Mutations in a minibinder designed against a PITH domain-containing protein

A proline is the landmark of this site, sitting beside two short target strands where a helix and a strand of the starting binder both meet it. The target is a PITH domain-containing protein from Chytriomycetaceae, and the binder has 94 residues. All structures and outcomes here come from computational prediction, and none has been tested in the laboratory.

Target sequence: MLLKSGTHNATVSRPARKINPSKSTRQIECLNQSDDHTVASIFGTDAKQFLESDVDEQIILVIPFNQVVKLHSLIISGPKDKAPKSIKTYINRATTLSFEEGESIEPIEVIDLSAVYIAEGDLVSATVPLRFVKYQSVSSITLFVGQNLGREETTVINRLALFGSPVEVTKNLAELKKDEHQH

Starting binder sequence: MSLLEELKAKYSADEALDILAQLLLEAIEKYIDDVEKIKEKFEEYAKFMIEIAKENDMELFVIGKFTDGDGENWRVPILYELDGREAARFYKVN

The two are predicted to dock like this:
Amino acid sequence: MLLKSGTHNATVSRPARKINPSKSTRQIECLNQSDDHTVASIFGTDAKQFLESDVDEQIILVIPFNQVVKLHSLIISGPKDKAPKSIKTYINRATTLSFEEGESIEPIEVIDLSAVYIAEGDLVSATVPLRFVKYQSVSSITLFVGQNLGREETTVINRLALFGSPVEVTKNLAELKKDEHQH
Amino acid sequence: MSLLEELKAKYSADEALDILAQLLLEAIEKYIDDVEKIKEKFEEYAKFMIEIAKENDMELFVIGKFTDGDGENWRVPILYELDGREAARFYKVN
Repeated sequence: MLLKSGTHNATVSRPARKINPSKSTRQIECLNQSDDHTVASIFGTDAKQFLESDVDEQIILVIPFNQVVKLHSLIISGPKDKAPKSIKTYINRATTLSFEEGESIEPIEVIDLSAVYIAEGDLVSATVPLRFVKYQSVSSITLFVGQNLGREETTVINRLALFGSPVEVTKNLAELKKDEHQH
Repeated sequence: MSLLEELKAKYSADEALDILAQLLLEAIEKYIDDVEKIKEKFEEYAKFMIEIAKENDMELFVIGKFTDGDGENWRVPILYELDGREAARFYKVN
């Protein structure tokens, strides 16, 4: 899904689609969300809605998909002082990550958002290309947020969007079985 | 005939979007020492991609990244969502 320069440090992704969280077989989970500002608010279009952490700055998001996907990038937004500073990613976990595990278990990536935020009105927004080779077969992604930009008591996320494509391996297998019957 | 008109006449929407993404990469390679020229090409191709996505009820995400001749790192995302959100941005990161 990446178009790469042969001699320059340049890439352009192939056009990708928004990947929506599953609503039917597994639900989005969020640990340490405020009752008044939950994860349900951050995948929609209203930039004034937000997720806020409850008892401290840490947040764990578990985002399931209704099919296996390839992930290419994400967009994350929040207010300048309370937006996530970094995120750790995990994929395909059978059990929900604990906050202790978020501090100790090796993630797929550690993404430093502080270097890539840009101002967007009253918010900051980061567009993050993921290391694509690491996200080729994702049934769920877990995001661990350990810190925010301003060392504030709570962390706020206004928007999270994920981009990629469905994995076509199962489809190709079914087509291969048809070809075998025809030969 | 303009580039956009030619693409729409000869190619499906998916093919036209792929061609425009490739043209953007080629422009980055060709003008690596002239970031303002890259920006000009980016704005043209992003406009065409978004127009094609809108006309075909398609969501679109494209992200380019490159390091210019002075060592500055650039991000150039293009976004269109069916709820009407769109963006084409050209900015440095560090």

The proline is target P15. The binder's first strand forms backbone hydrogen bonds with target N9, T11, S13 and A16, its second helix covers the same segment, and its other strands reach toward target I75, F163 and I118. Each mutant is made from, and compared with, the current lead, which is initially the starting design.

The first mutation is L25Y, in the second helix, where the leucine rests against target L3, K4, S5, A10, T11 and V12. Predicted binding is about the same, and the lead is unchanged. The tyrosine keeps only the contacts with target residues 10 to 12, while binder E29 leaves target S5 and binder T67 loses its backbone bond to target N9. The aromatic ring may cover enough surface to offset these losses.

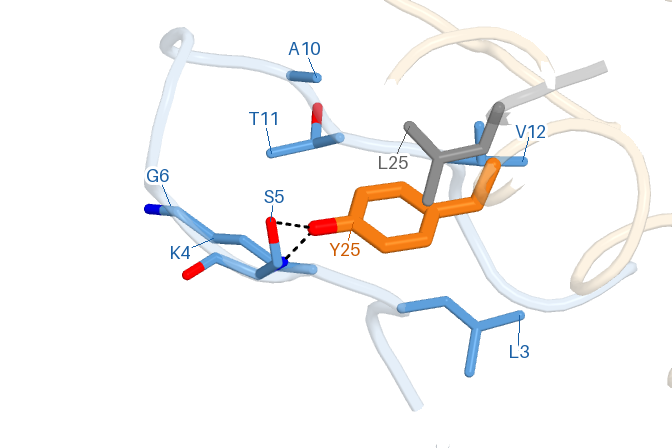
L25Y near target L3 to G6 and A10 to V12, with the old side chain gray, the new one orange and target residues blue. The close-ups each come from a single predicted structure, whose polar contacts are dashed; only those that persist from model to model count as bonds in the text.

E59K alters the loop before the first strand, where the glutamate has a backbone hydrogen bond to target R17 and lies against target K18. This mutant is a poorer predicted binder and is set aside. It cannot be placed reliably on the target, plausibly because the lysine brings a positive charge toward two basic residues.

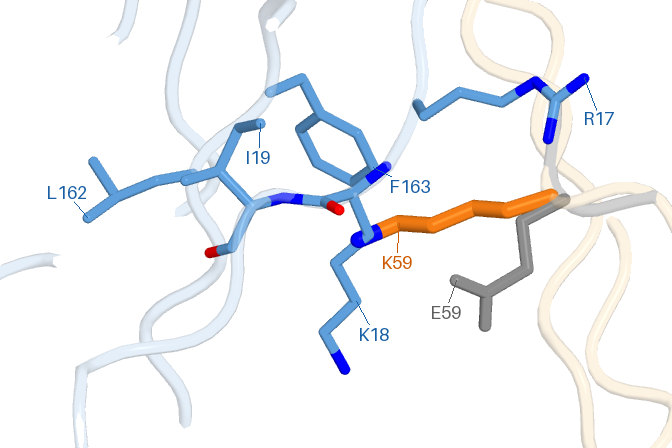
E59K laid onto the earlier design's pose, with target R17, K18, I19, L162 and F163.

E59D shortens the same glutamate beside target R17 and K18 by one methylene group. The mutant is predicted to bind much more tightly and becomes the current lead. The aspartate lies against both basic residues. Together with the lysine result, this suggests that negative charge suits the position and that a shorter side chain fits better, although the contacts alone do not explain so large a gain.

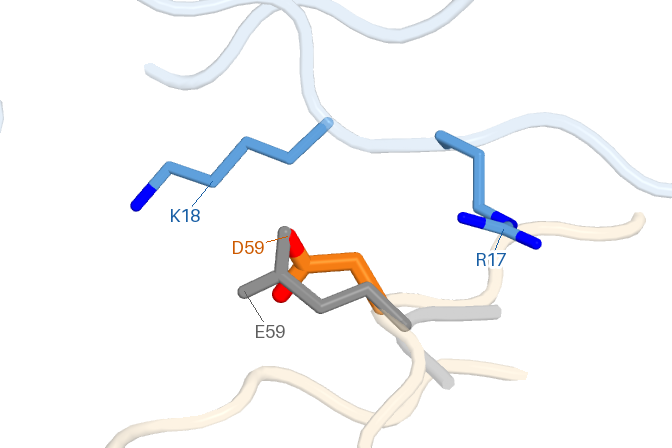
E59D beside target R17 and K18.

In the first strand, I63V replaces an isoleucine that hydrogen-bonds to target S13 through its backbone and touches target P129. There is no appreciable change in predicted binding, so I63 stays. The valine preserves these interactions and also meets target T127, while binder E29 loses contact with target S5. Both side chains are beta-branched and favor strands, which probably makes them interchangeable here.

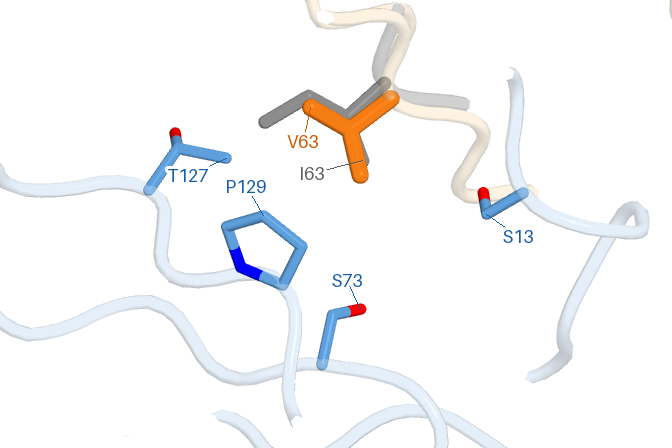
I63V with target S13, S73, T127 and P129.

D83R reverses the charge of a residue in the loop between the second and third strands, where the aspartate contacts target T45. Much weaker binding is predicted, and the mutation is dropped. The arginine only grazes that threonine. It may also add unwelcome positive charge to a region where binder R85 already lies close to target R159.

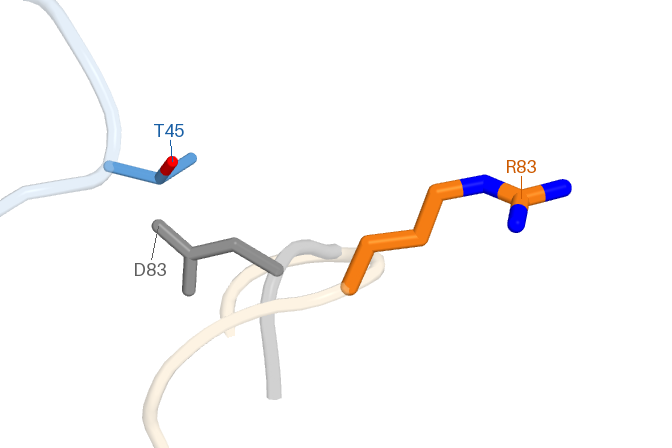
D83R next to target T45.

F61Q changes a first-strand phenylalanine that pairs with the backbone of target A16 and lies against target H72, S73, I75, T127 and F163. The result is a better predicted binder, which takes over as the current lead. The glutamine retains the backbone pairing and the contact with target F163, and forms a hydrogen bond to target S73. Binder E81 now reaches target F163 too, and binder E29 bonds to the backbone of target G6. This partly polar surface appears to reward a hydrogen-bonding partner more than broad coverage by a ring.

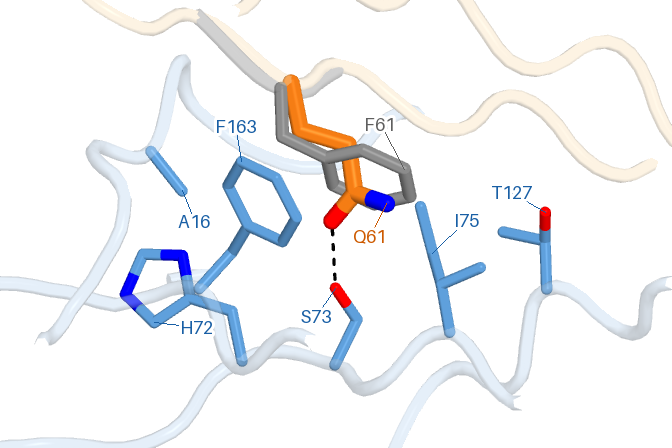
F61Q among target A16, H72, S73, I75, T127 and F163.

L79K falls in the second strand, at a leucine that sits on target I75 and F163. The mutant is predicted to bind far more weakly and is not kept. No dependable arrangement of the complex emerges. A likely reason is that the lysine removes a hydrophobic contact and would have to shed water from its charged tip to occupy the same patch.

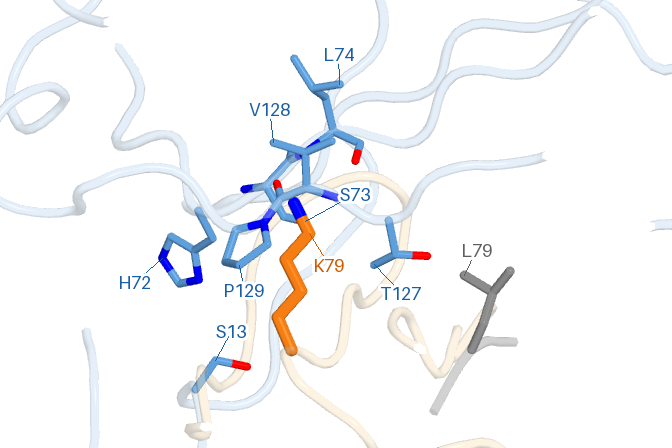
L79K laid onto the earlier design's pose, with target S13, H72, S73, L74, T127, V128 and P129.

The next mutant combines L60Y and Y91P. Binder L60, in the first strand, touches target P15, and binder Y91, in the third, touches target I118. The pair makes a much poorer predicted binder and is discarded. Its position on the target is uncertain. Proline lacks the backbone NH used in strand pairing, and tyrosine could crowd target P15, but the effects of the two mutations cannot be separated.

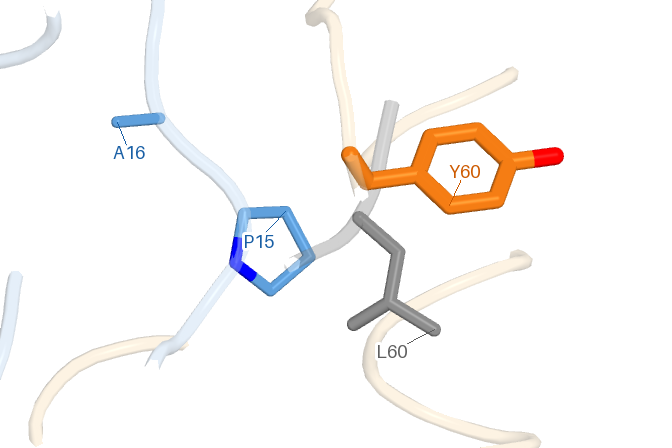
L60Y with target P15 and A16.

D18E and G64V are also made together. The aspartate, in the second helix, forms a salt bridge with target R14, and the glycine, in the first strand, has only glancing contact with target T11 and V12. Predicted binding weakens sharply, and neither is carried forward. The glutamate keeps the salt bridge and lies against target R14 and P15. The valine meets target V12, while binder L24 loses that residue and binder L25 loses target T11. The valine may be wedging the helix away, though this mutant does not isolate its effect.

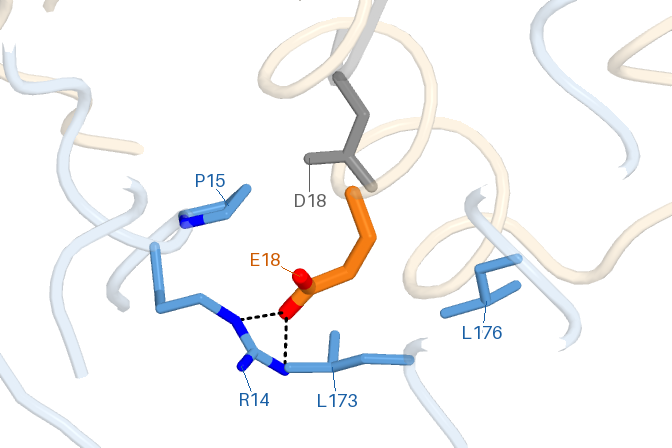
D18E with target R14, P15, L173 and L176.

G64L changes only that glycine, next to target T11 and V12. It is predicted to bind much more weakly, so the glycine remains. The mutant has no well-defined placement on the target. Both results at position 64 fit the inference that a branched side chain has too little room where the binder's helix and strand meet the target.

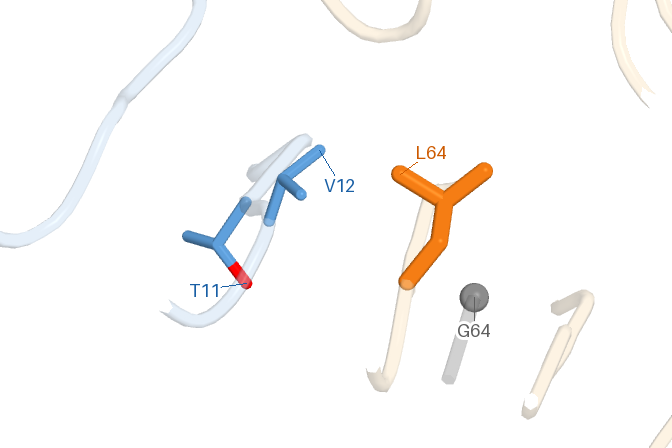
G64L beside target T11 and V12.

D83Q is paired with R89A. Binder D83 contacts target T45, and binder R89, in the third strand, lies against target I118 and forms a salt bridge with target E120. This mutant is a far poorer predicted binder and does not replace the lead. Its binding geometry is unresolved. Alanine cannot make the salt bridge, and glutamine, like arginine earlier, removes the negative charge at position 83, so either or both could be responsible.

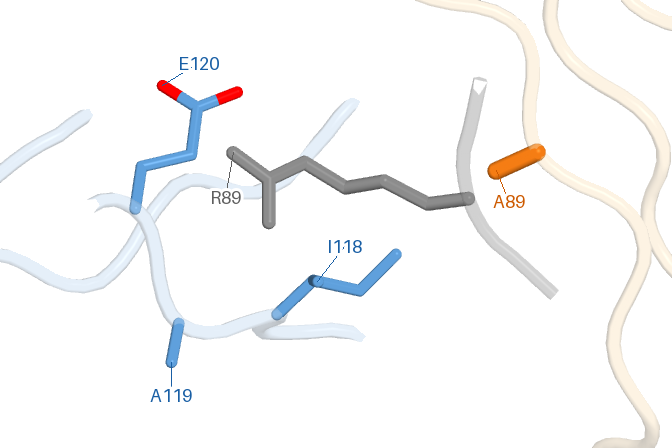
R89A with target I118, A119 and E120.

M58E and A87S form the next mutant. The methionine lies against target R17 from the loop before the first strand, while the alanine, in the third strand, has no consistent target contact. Tighter binding is predicted, and both mutations enter the current lead. The glutamate makes a salt bridge with target R17, although binder D59 gives up a backbone hydrogen bond to that arginine. The serine still makes no consistent contact. The new charge pair is a plausible explanation, but neither mutation is tested alone.

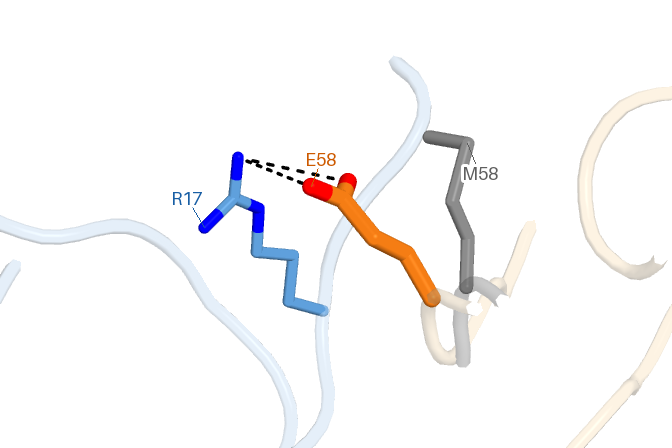
M58E beside target R17.

A21F enlarges a second-helix alanine that lightly brushes target L3, V12, S13 and P15. The mutant is predicted to bind far more weakly and is rejected. The binder adopts a different pose, with the phenylalanine against target P15, A16 and R17, which suggests that the ring does not fit in the original arrangement.

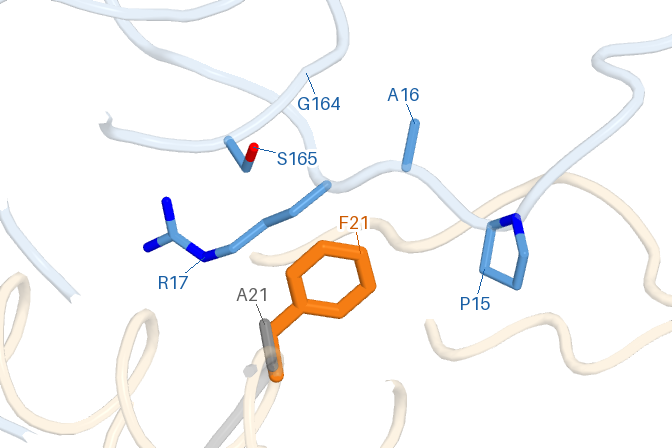
A21F with the old binder laid onto the new pose, showing target P15, A16, R17, G164 and S165.

V76I adds a carbon to a second-strand valine with no lasting target contact. Predicted binding is essentially unchanged, and V76 is retained. The isoleucine likewise stays off the target, which may explain the tolerance. Binder L25 loses target S5 and binder T67 loses its backbone bond to target N9, at no evident cost.

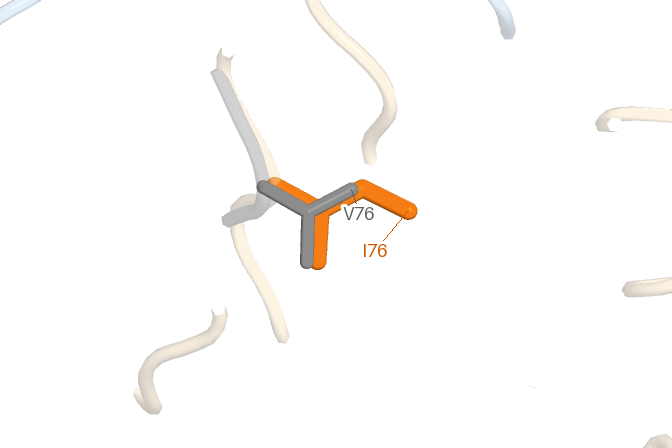
V76I, with no target residue close enough to be drawn.

A21L returns to the alanine that skims target L3, V12, S13 and P15. It is a much poorer predicted binder, and the alanine stays. The leucine makes fuller contact with target L3, V12 and P15, but binder L24 loses target V12 and binder E29 loses target S5. As with phenylalanine, the added bulk seems to keep the helix from seating closely.

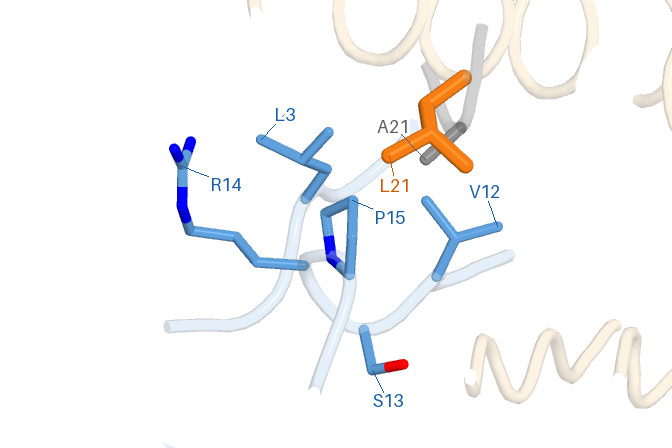
A21L among target L3, V12, S13, R14 and P15.

The best design overall carries M58E, E59D, F61Q and A87S. It is predicted to bind much more tightly than the starting design, and its interface is modelled with confidence.

Final binder sequence: MSLLEELKAKYSADEALDILAQLLLEAIEKYIDDVEKIKEKFEEYAKFMIEIAKENDEDLQVIGKFTDGDGENWRVPILYELDGRESARFYKVN

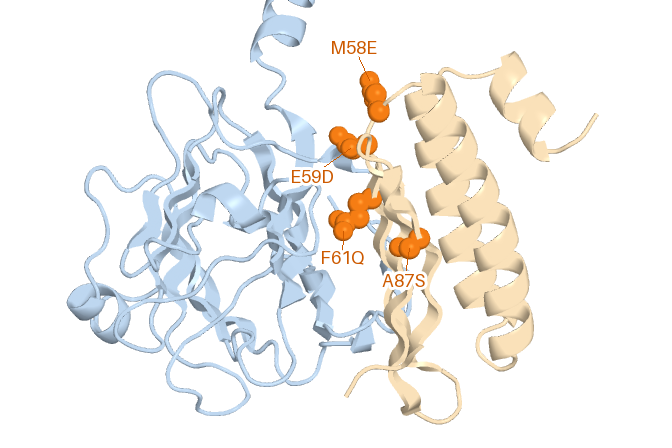
The final complex, with the target pale blue, the binder pale orange and the side chains that differ from the start as orange spheres.

Against this target, the predictions favor a binder strand paired with the backbone from target N9 to A16, with binder L17, L24, L25, L60 and V62 supplying hydrophobic cover around target V12 and P15. Close approach appears to need small residues at binder positions 21 and 64, alanine and glycine respectively. Position 63 accepts isoleucine or valine, and position 25 leucine or tyrosine. Glutamine is preferred to phenylalanine at position 61, where it bonds to target S73, while position 79 favors leucine against target I75 and F163.

The basic patch of target R17, K18 and R159 is best met by acidic binder residues: aspartate at 59, with glutamates at 58 and 81 forming salt bridges. Aspartate is also favored at binder position 83, by target T45. Binder R89 and Y91 engage target E120 and I118, although their individual importance is untested. The predictions argue against positive charge at binder positions 59, 79 and 83, and against bulky side chains at 21 and 64, even when they add contacts of their own.